Researcher: The target is a soluble P-type ATPase from Nautiliaceae: MKLEIQNVGTIEIKNIVLDFNGTIAKDGRVYEEIKDKIIKLAKNFDIYVLTSDTHGNAKKELSELPVKLQILKTSNHTEEKKEFVENLKNTFAVGNGSNDSLMLKVADIGVCVINDEGVSSKSIINCDILCKSIIDALNLLEYPKRIVATLRG

The starting minibinder is: SKEKIEKSIKIIEEILKILKKNKEPKVSREEVVKKLEELKKEFPESEPSEKYLLWIYKYYKESDKELVDKEKVIKQLEFLKEELKKLQ

Predicted starting complex, target first:
């Protein structure tokens, strides 16, 4: 997907990067209303879910979804998420927590979501777009004119 | 910081001077990327204009072309300069 932003140029998105807890999941459960959306988006994007998954819950919840589970390996998740997004390139990243703040900053498009569990002020400061919910964030990729309208200078 | 804003404006103006002296309609992509890398080092962090610089940089960095449109680069750099001036 290519987006033209006036005075800036073209942004290309190939990859979706999602945090798990607080972003796509509440109380360890993926929001039911986004599952069909994820399946639809996976036809045109590679979808990654970042988590520590110390108890295997994320793997179980995501087992039937067309996503690539990326297990965080270090004690510094904030930096690890940033490095993953930087190396992946062409990224639409979604998060809500303080440890998402750097990945939202370095993504091609960083989206912060409020959802039901609260949102970090650090991620609000560093995002490009703030959405009320994960469904609204994922809808930006189905209705890309919303992205252009929000980001144009 | 105010010092980073002023330094970044100076760097942009130096790049613009070089580009405007060049009579060719296209310029080296690799040279543009190099100049943008130098600008990135000095650019004020956490300003909204930082993201504009990152998008412009990625556009040229990830292009497979040897030459790019000089006037487009000039317009992008003038845009960044005006955004920085709003912070002064």
């Amino acid at each position: 997907m290519k987006l033209e932003i006036q005075n800036v140029g073209t942004i290309e998105i190939k990859n979706i990067v999602l945090d798990f807890n607080g972003t796509i999941a509440k109380d360890g459960r993926v929001y039911e209303e986004i599952k069909d959306k994820i399946i639809k988006l996976a036809k045109n994007f590679d979808i990654y879910v970042l988590t520590s998954d110390t108890h295997g819950n994320a793997k179980k919840e995501l087992s039937e979804l067309p996503v690539k589970l990326q297990i965080l390996k270090t004690s510094n998740h904030t930096e690890e998420k940033k490095e993953f997004v930087e190396n992946l390139k062409n990224t639409f990243a979604v998060g809500n927590g303080s440890n998402d703040s750097l990945m939202l900053k370095v993504a091609d498009i960083g989206v912060c979501v409020i959802n039901d569990e609260g949102v970090s002020s650090k991620s609000i400061i560093n995002c490009d777009i703030l959405c009320k919910s994960i469904i609204d964030a994922l809808n930006l990729l189905e209705y890309p004119k919303r992205i252009v309208a929000t980001l144009r200078g | 910081s105010k010092e980073k804003i002023e330094k970044s404006i100076k760097i942009i103006e130096e790049i613009l001077k070089i580009l405007k002296k060049n009579k060719e309609p296209k310029v080296s992509r690799e040279e543009v990327v190099k100049k943008l890398e130098e600008l990135k080092k000095e650019f004020p962090e956490s300003e909204p204009s930082e993201k504009y610089l990152l998008w412009i940089y990625k556009y040229y960095k990830e292009s497979d072309k040897e030459l790019v449109d000089k006037e487009k680069v000039i317009k992008q750099l003038e845009f960044l300069k005006e955004e920085l001036k709003k912070l002064q």

Modeller: All structures and effects on binding here are computed, and none has been tested experimentally.

Researcher: In the binder's third helix, L54 grazes target K105, while W55 rests against I5, V8, I11 and L151 and hydrogen-bonds to the D108 backbone. F79, in its fourth helix, lies against target N7. Would L54I+W55D+F79D tighten or loosen the grip?

Modeller: Loosen it, by prediction. No reliable bound arrangement emerges. Putting a charge against a hydrophobic patch is probably costly, but the substitutions cannot be judged separately.

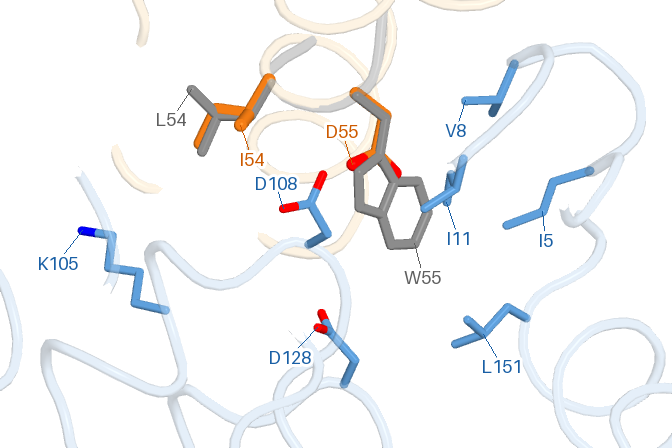
W55D and L54I are overlaid on the earlier pose near target I5, V8, I11, K105 and L151, with old side chains gray, new ones orange and target residues blue. Each close-up shows one of several predicted models, with close polar atoms joined by dashes; some don't hold up in repeat predictions, and the text doesn't count them.

Researcher: Would you expect W55R alone, at that patch around target V8 and I11, to loosen the hold?

Modeller: Yes, the modelled hold loosens, and the binder's placement becomes uncertain. Arginine is long, but its charge probably suits this nonpolar surface poorly.

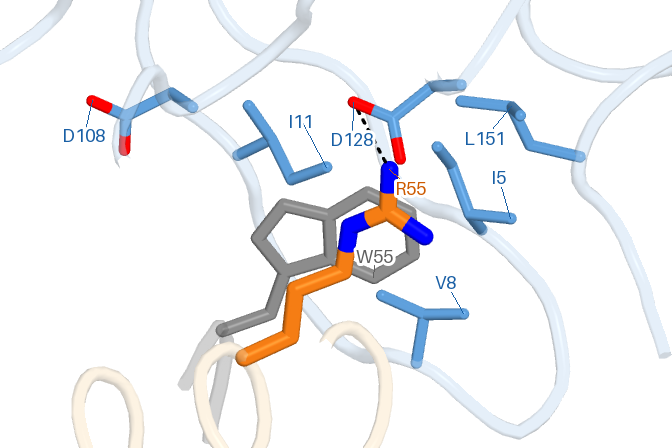
W55R is shown with target I5, V8, I11, D108 and L151.

Researcher: How does F79N, replacing the ring beside target N7, alter recognition?

Modeller: Predicted recognition worsens. The mutant has no convincing docked position. A small polar side chain may lack the packing surface that phenylalanine supplies.

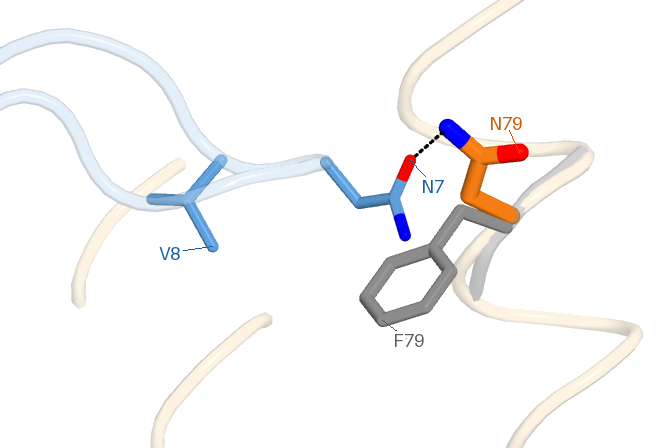
F79N is shown beside target N7 and V8.

Researcher: Binder loop residue E45 just reaches target K105. Does the E45K mutant hold on more tightly?

Modeller: Seemingly not; its predicted grip loosens. Its contacts cannot be assigned reliably, though repulsion between the lysines is a plausible cause.

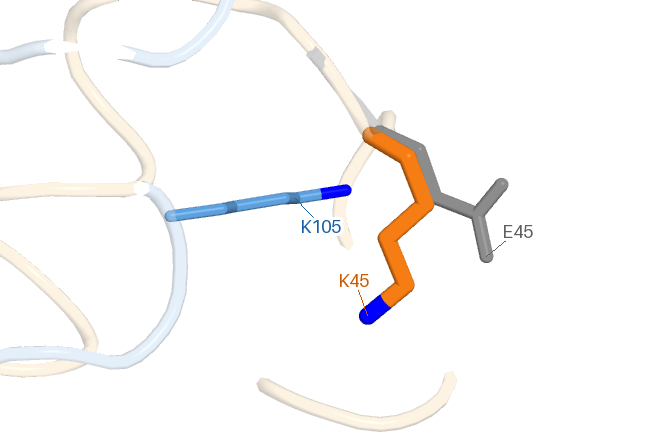
E45K is overlaid on the earlier pose beside target K105.

Researcher: Does F79W, enlarging the ring against target N7, help or hurt?

Modeller: It hurts in the prediction, leaving no well-defined complex. Since asparagine also fares worse, this site may need phenylalanine's particular size and shape.

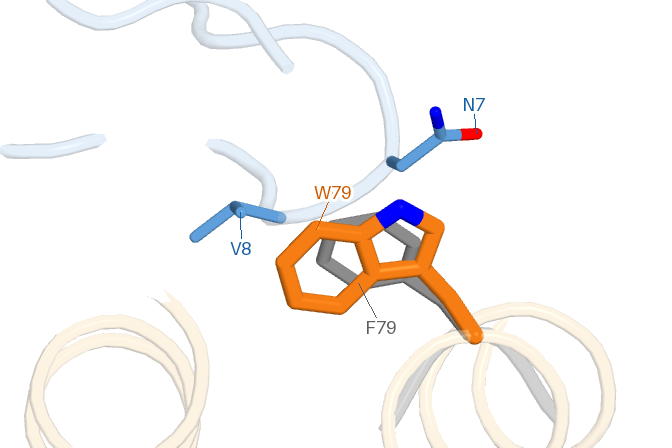
F79W is overlaid on the earlier pose near target N7 and V8.

Researcher: Binder K58, in the third helix, forms a salt bridge with target D108 and a hydrogen bond to the V106 backbone. Would E45K+K58L+F79Y, which also changes the residues facing target K105 and N7, tighten or loosen the grip?

Modeller: The computed grip loosens, with no dependable binding geometry. Leucine cannot make lysine's polar contacts, but E45K is unfavorable by itself, so the blame is unclear. The starting sequence remains the best design so far.

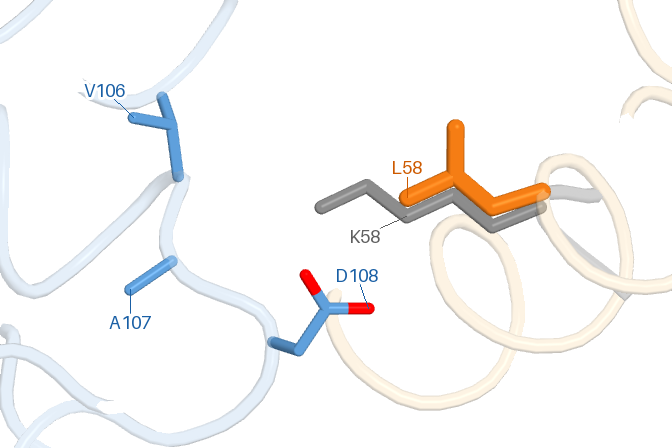
K58L is overlaid on the earlier pose near target V106, A107 and D108.

Researcher: E47, in a binder loop, has no lasting target contact. Would you expect E47R to loosen the hold?

Modeller: No, it is predicted to tighten it, and E47R is carried forward. R47 brushes target K105, I125, N126 and C127. Elsewhere, binder Y52 gains hydrogen bonds to the target backbone at L151 and G153, and binder F79 settles against target V8. Arginine's reach, or removing a negative charge, may help the whole binder seat itself.

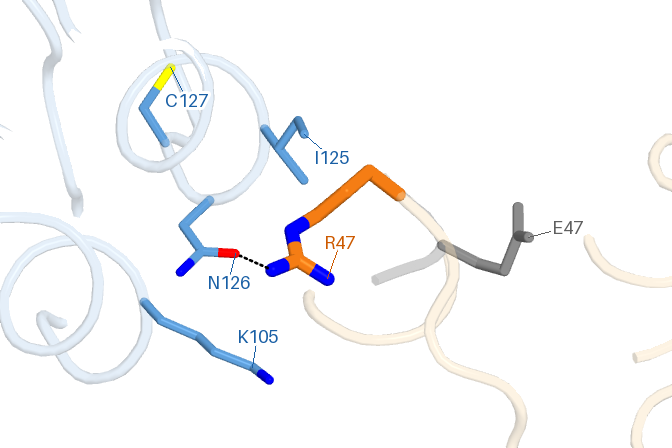
E47R is shown near target K105, I125, N126 and C127, with the old binder overlaid on the new pose.

Researcher: Y59, in the binder's third helix, now only skims T10 on a target strand. How does Y59N alter recognition?

Modeller: Predicted recognition improves greatly, making this the best design so far. N59 lies against target T10 and hydrogen-bonds to its backbone. Binder R47 also gains packing against target N126, although binder K51 loses its hydrogen bond to the target K105 backbone. The short amide probably meets the strand's backbone in a way the bulky tyrosine cannot.

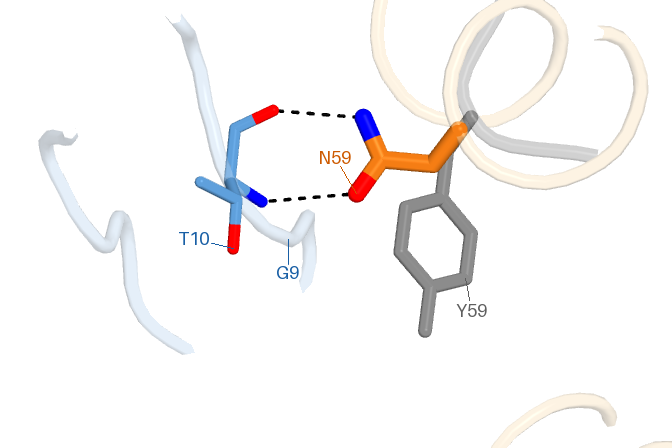
Y59N is shown beside target G9 and T10.

Researcher: Y52, in the same binder helix, rests on target V8 and hydrogen-bonds to the L151 and G153 backbones. Does the Y52H mutant hold on more tightly?

Modeller: Seemingly not; its modelled grip loosens. H52 keeps the V8 and L151 contacts but loses the bond to G153, and binder R47 loses its packing against target N126. Histidine may be too short to reach where tyrosine's hydroxyl does.

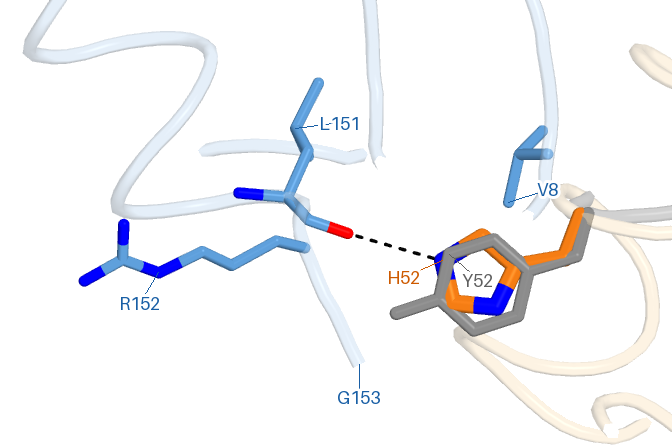
Y52H is shown with target V8, L151, R152 and G153.

Researcher: Binder K51 lies against target D128, forms a salt bridge with it and hydrogen-bonds to the A107 backbone. Binder N59 and Q76 bond to the target backbone at T10 and V8, respectively. Does K51R+N59D+Q76E help or hurt?

Modeller: It hurts badly in the prediction, and the binder cannot be placed with confidence. Unlike amides, carboxylates cannot donate hydrogen bonds to backbone carbonyls, and arginine may fit poorly in lysine's place. Any of these could contribute.

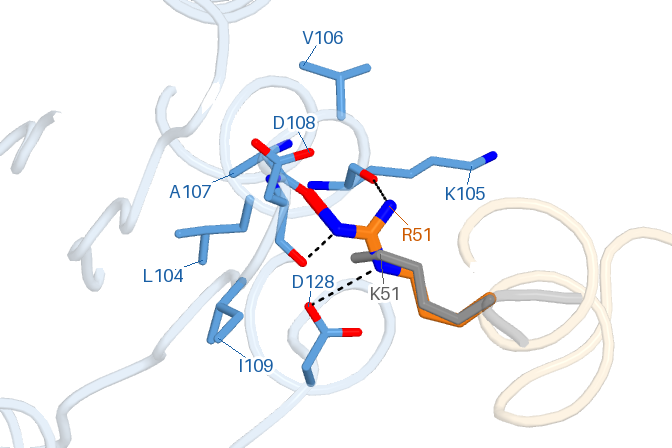
K51R is shown with target K105, A107, D108 and D128.

Researcher: Binder L54 and loop residue K65 currently make no stable target contact, while W55 still covers target I5, V8, I11 and L151 and bonds to the D108 backbone. Would L54K+W55V+K65E tighten or loosen the grip?

Modeller: Tighten it, by prediction, so all three are kept. K54 hydrogen-bonds to the target K105 backbone, V55 nestles against target V8, G9 and I11, and E65 makes no lasting contact. Binder K51 gains a bond to the target D108 backbone, while binder F79 loses packing against target G153. Valine probably preserves the nonpolar character that aspartate and arginine lack, though no single substitution can take the credit.

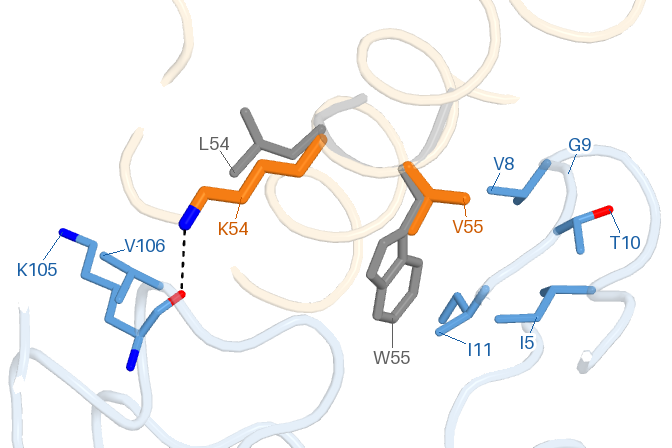
W55V and L54K are shown with target V8, G9, I11 and K105.

Researcher: S46, in a binder loop, has no persistent partner on the target. Would you expect S46I to loosen the hold?

Modeller: No, the predicted hold is about the same, and the substitution is not kept. Isoleucine finds no partner either, so its hydrophobic surface probably goes unused.

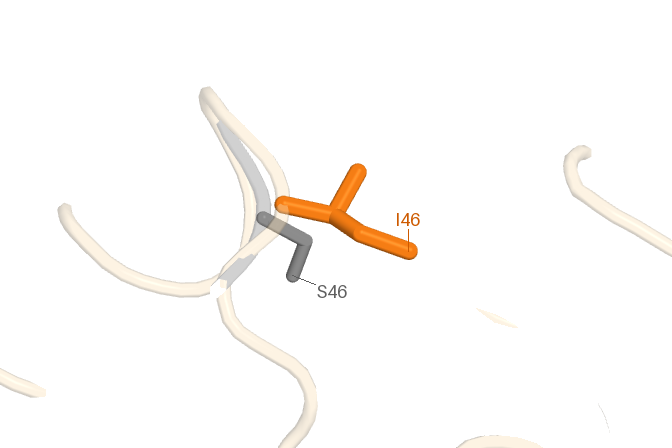
S46I is shown with no target residue close enough to draw.

Researcher: I74, in the binder's fourth helix, also lacks a stable target contact. How does I74K alter recognition?

Modeller: Computed recognition is essentially unchanged, and I74 stays. Lysine also remains out of contact, which may explain why its charge is tolerated.

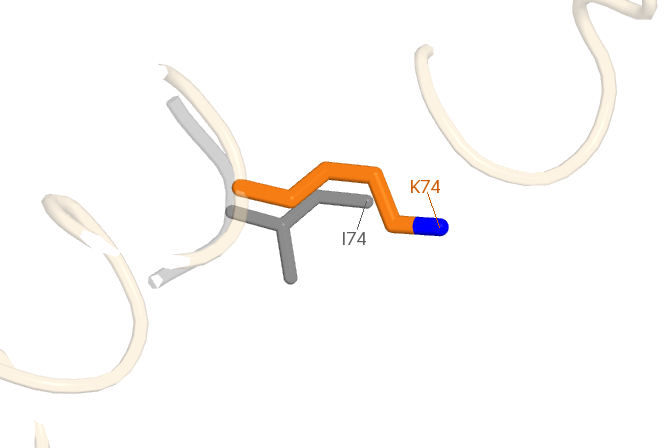
I74K is shown with no target residue nearby.

Researcher: Binder E45 now forms a salt bridge with target K105. Binder Y52 rests on target V8 and L151 and bonds to the L151 and G153 backbones, while binder E83 grazes G153. Does the E45R+Y52I+E83V mutant hold on more tightly?

Modeller: Seemingly not; its expected grip loosens. R45 puts a positive charge near target K105, I52 retains only the packing against target V8, and V83 has no regular contact. Repulsion and lost hydrogen bonds probably both matter, though their shares are unknown.

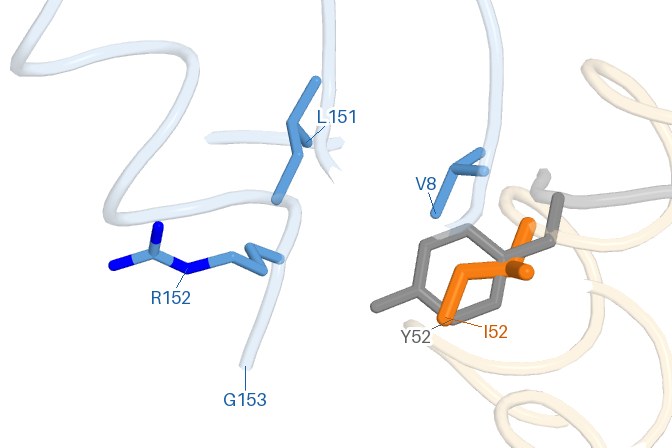
Y52I is shown with target V8, L151, R152 and G153.

Researcher: Binder loop residue N22 makes no sustained target contact. Does N22S help or hurt?

Modeller: Neither, according to the prediction, so N22 stays. Serine does not engage the target either, presumably because the position is too distant.

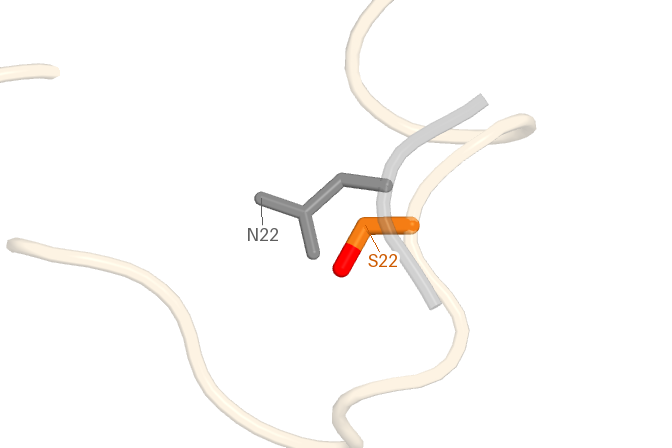
N22S is shown with no target residue in range.

Researcher: S28, on a binder strand, lacks a lasting target contact, as do N22 and S46. Would N22S+S28K+S46I tighten or loosen the grip?

Modeller: Neither, likely; predicted binding is similar, and the best design so far stands. None of the new side chains engages the target, so combining them appears to add nothing.

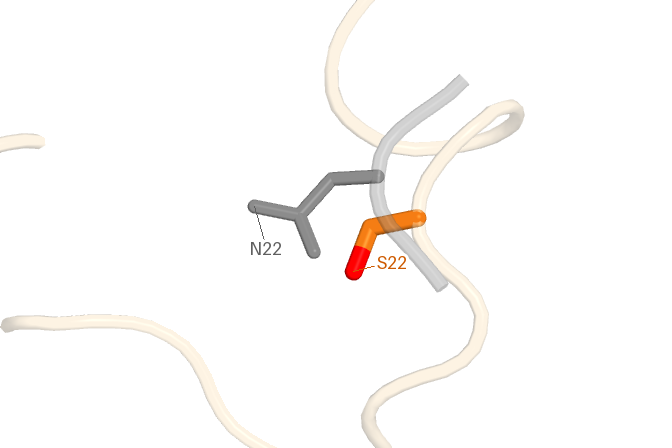
N22S from the combined mutant is shown with no target residue nearby.

Researcher: Binder E45 and K58 form salt bridges with target K105 and D108, respectively. Binder R47 now lies against target I125 and hydrogen-bonds to the I124, I125 and C127 backbones. Would you expect E45L+R47Q+K58M to loosen the hold?

Modeller: Yes, the modelled hold loosens. None of the replacements keeps a stable target contact. Binder K54 gains hydrogen bonds to the target backbone at V106 and A107, apparently too little to offset the lost salt bridges and arginine contacts.

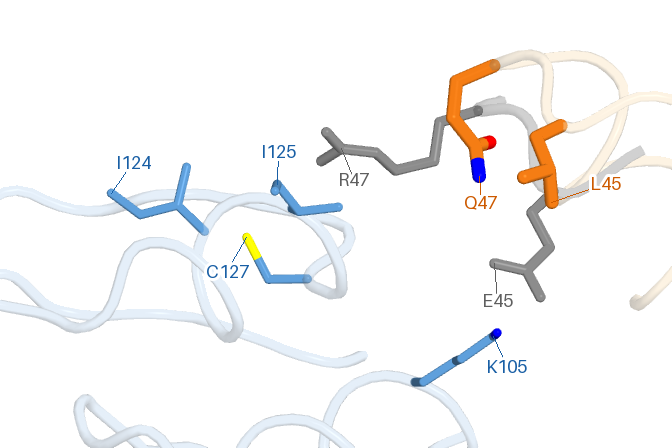
R47Q and E45L are shown with target K105, I124, I125 and C127.

Researcher: Which design is best overall?

Modeller: The one carrying E47R+L54K+W55V+Y59N+K65E, which is predicted to bind far better than the start, with a confidently modelled interface: SKEKIEKSIKIIEEILKILKKNKEPKVSREEVVKKLEELKKEFPESRPSEKYLKVIYKNYKESDEELVDKEKVIKQLEFLKEELKKLQ

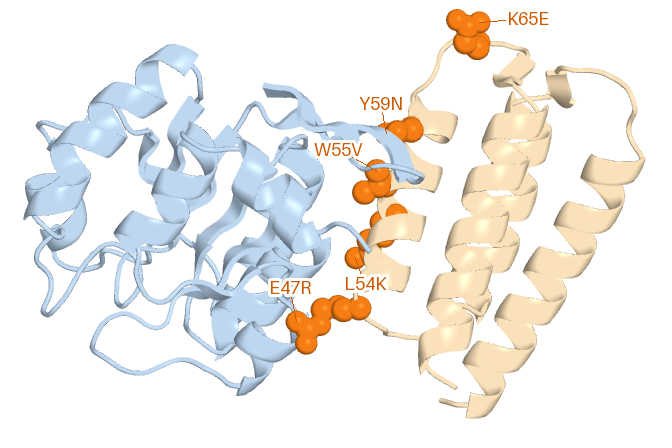
The final complex is shown with the target pale blue, the binder pale orange and side chains that differ from the start as orange spheres.

Researcher: What does this target want from a binder?

Modeller: The predictions favor side chains that hydrogen-bond to its exposed backbone. The clearest single gains come from binder N59, a short amide at target T10, and binder R47, which in the final design reaches target I124, I125 and C127. Binder Y52 bonds to target L151 and G153, binder Q76 to target V8, and binder K54 to target K105.

They also favor nonpolar packing around target V8, supplied by binder Y52, V55, I56 and F79. Valine serves at position 55, at least alongside K54 and E65, while position 79 prefers phenylalanine to asparagine or tryptophan. Complementary charges complete the interface, with binder E45, K51 and K58 facing target K105, D128 and D108, respectively. Support for binder K51, K54, K58 and Q76 comes only from modelled contacts and combined mutants.

The predictions argue against a charge at binder position 55, a positive residue at 45, shorter side chains at 52 and, less certainly, acids at 59 and 76. The substitutions at 22, 28, 46 and 74, which make no lasting target contact, change little.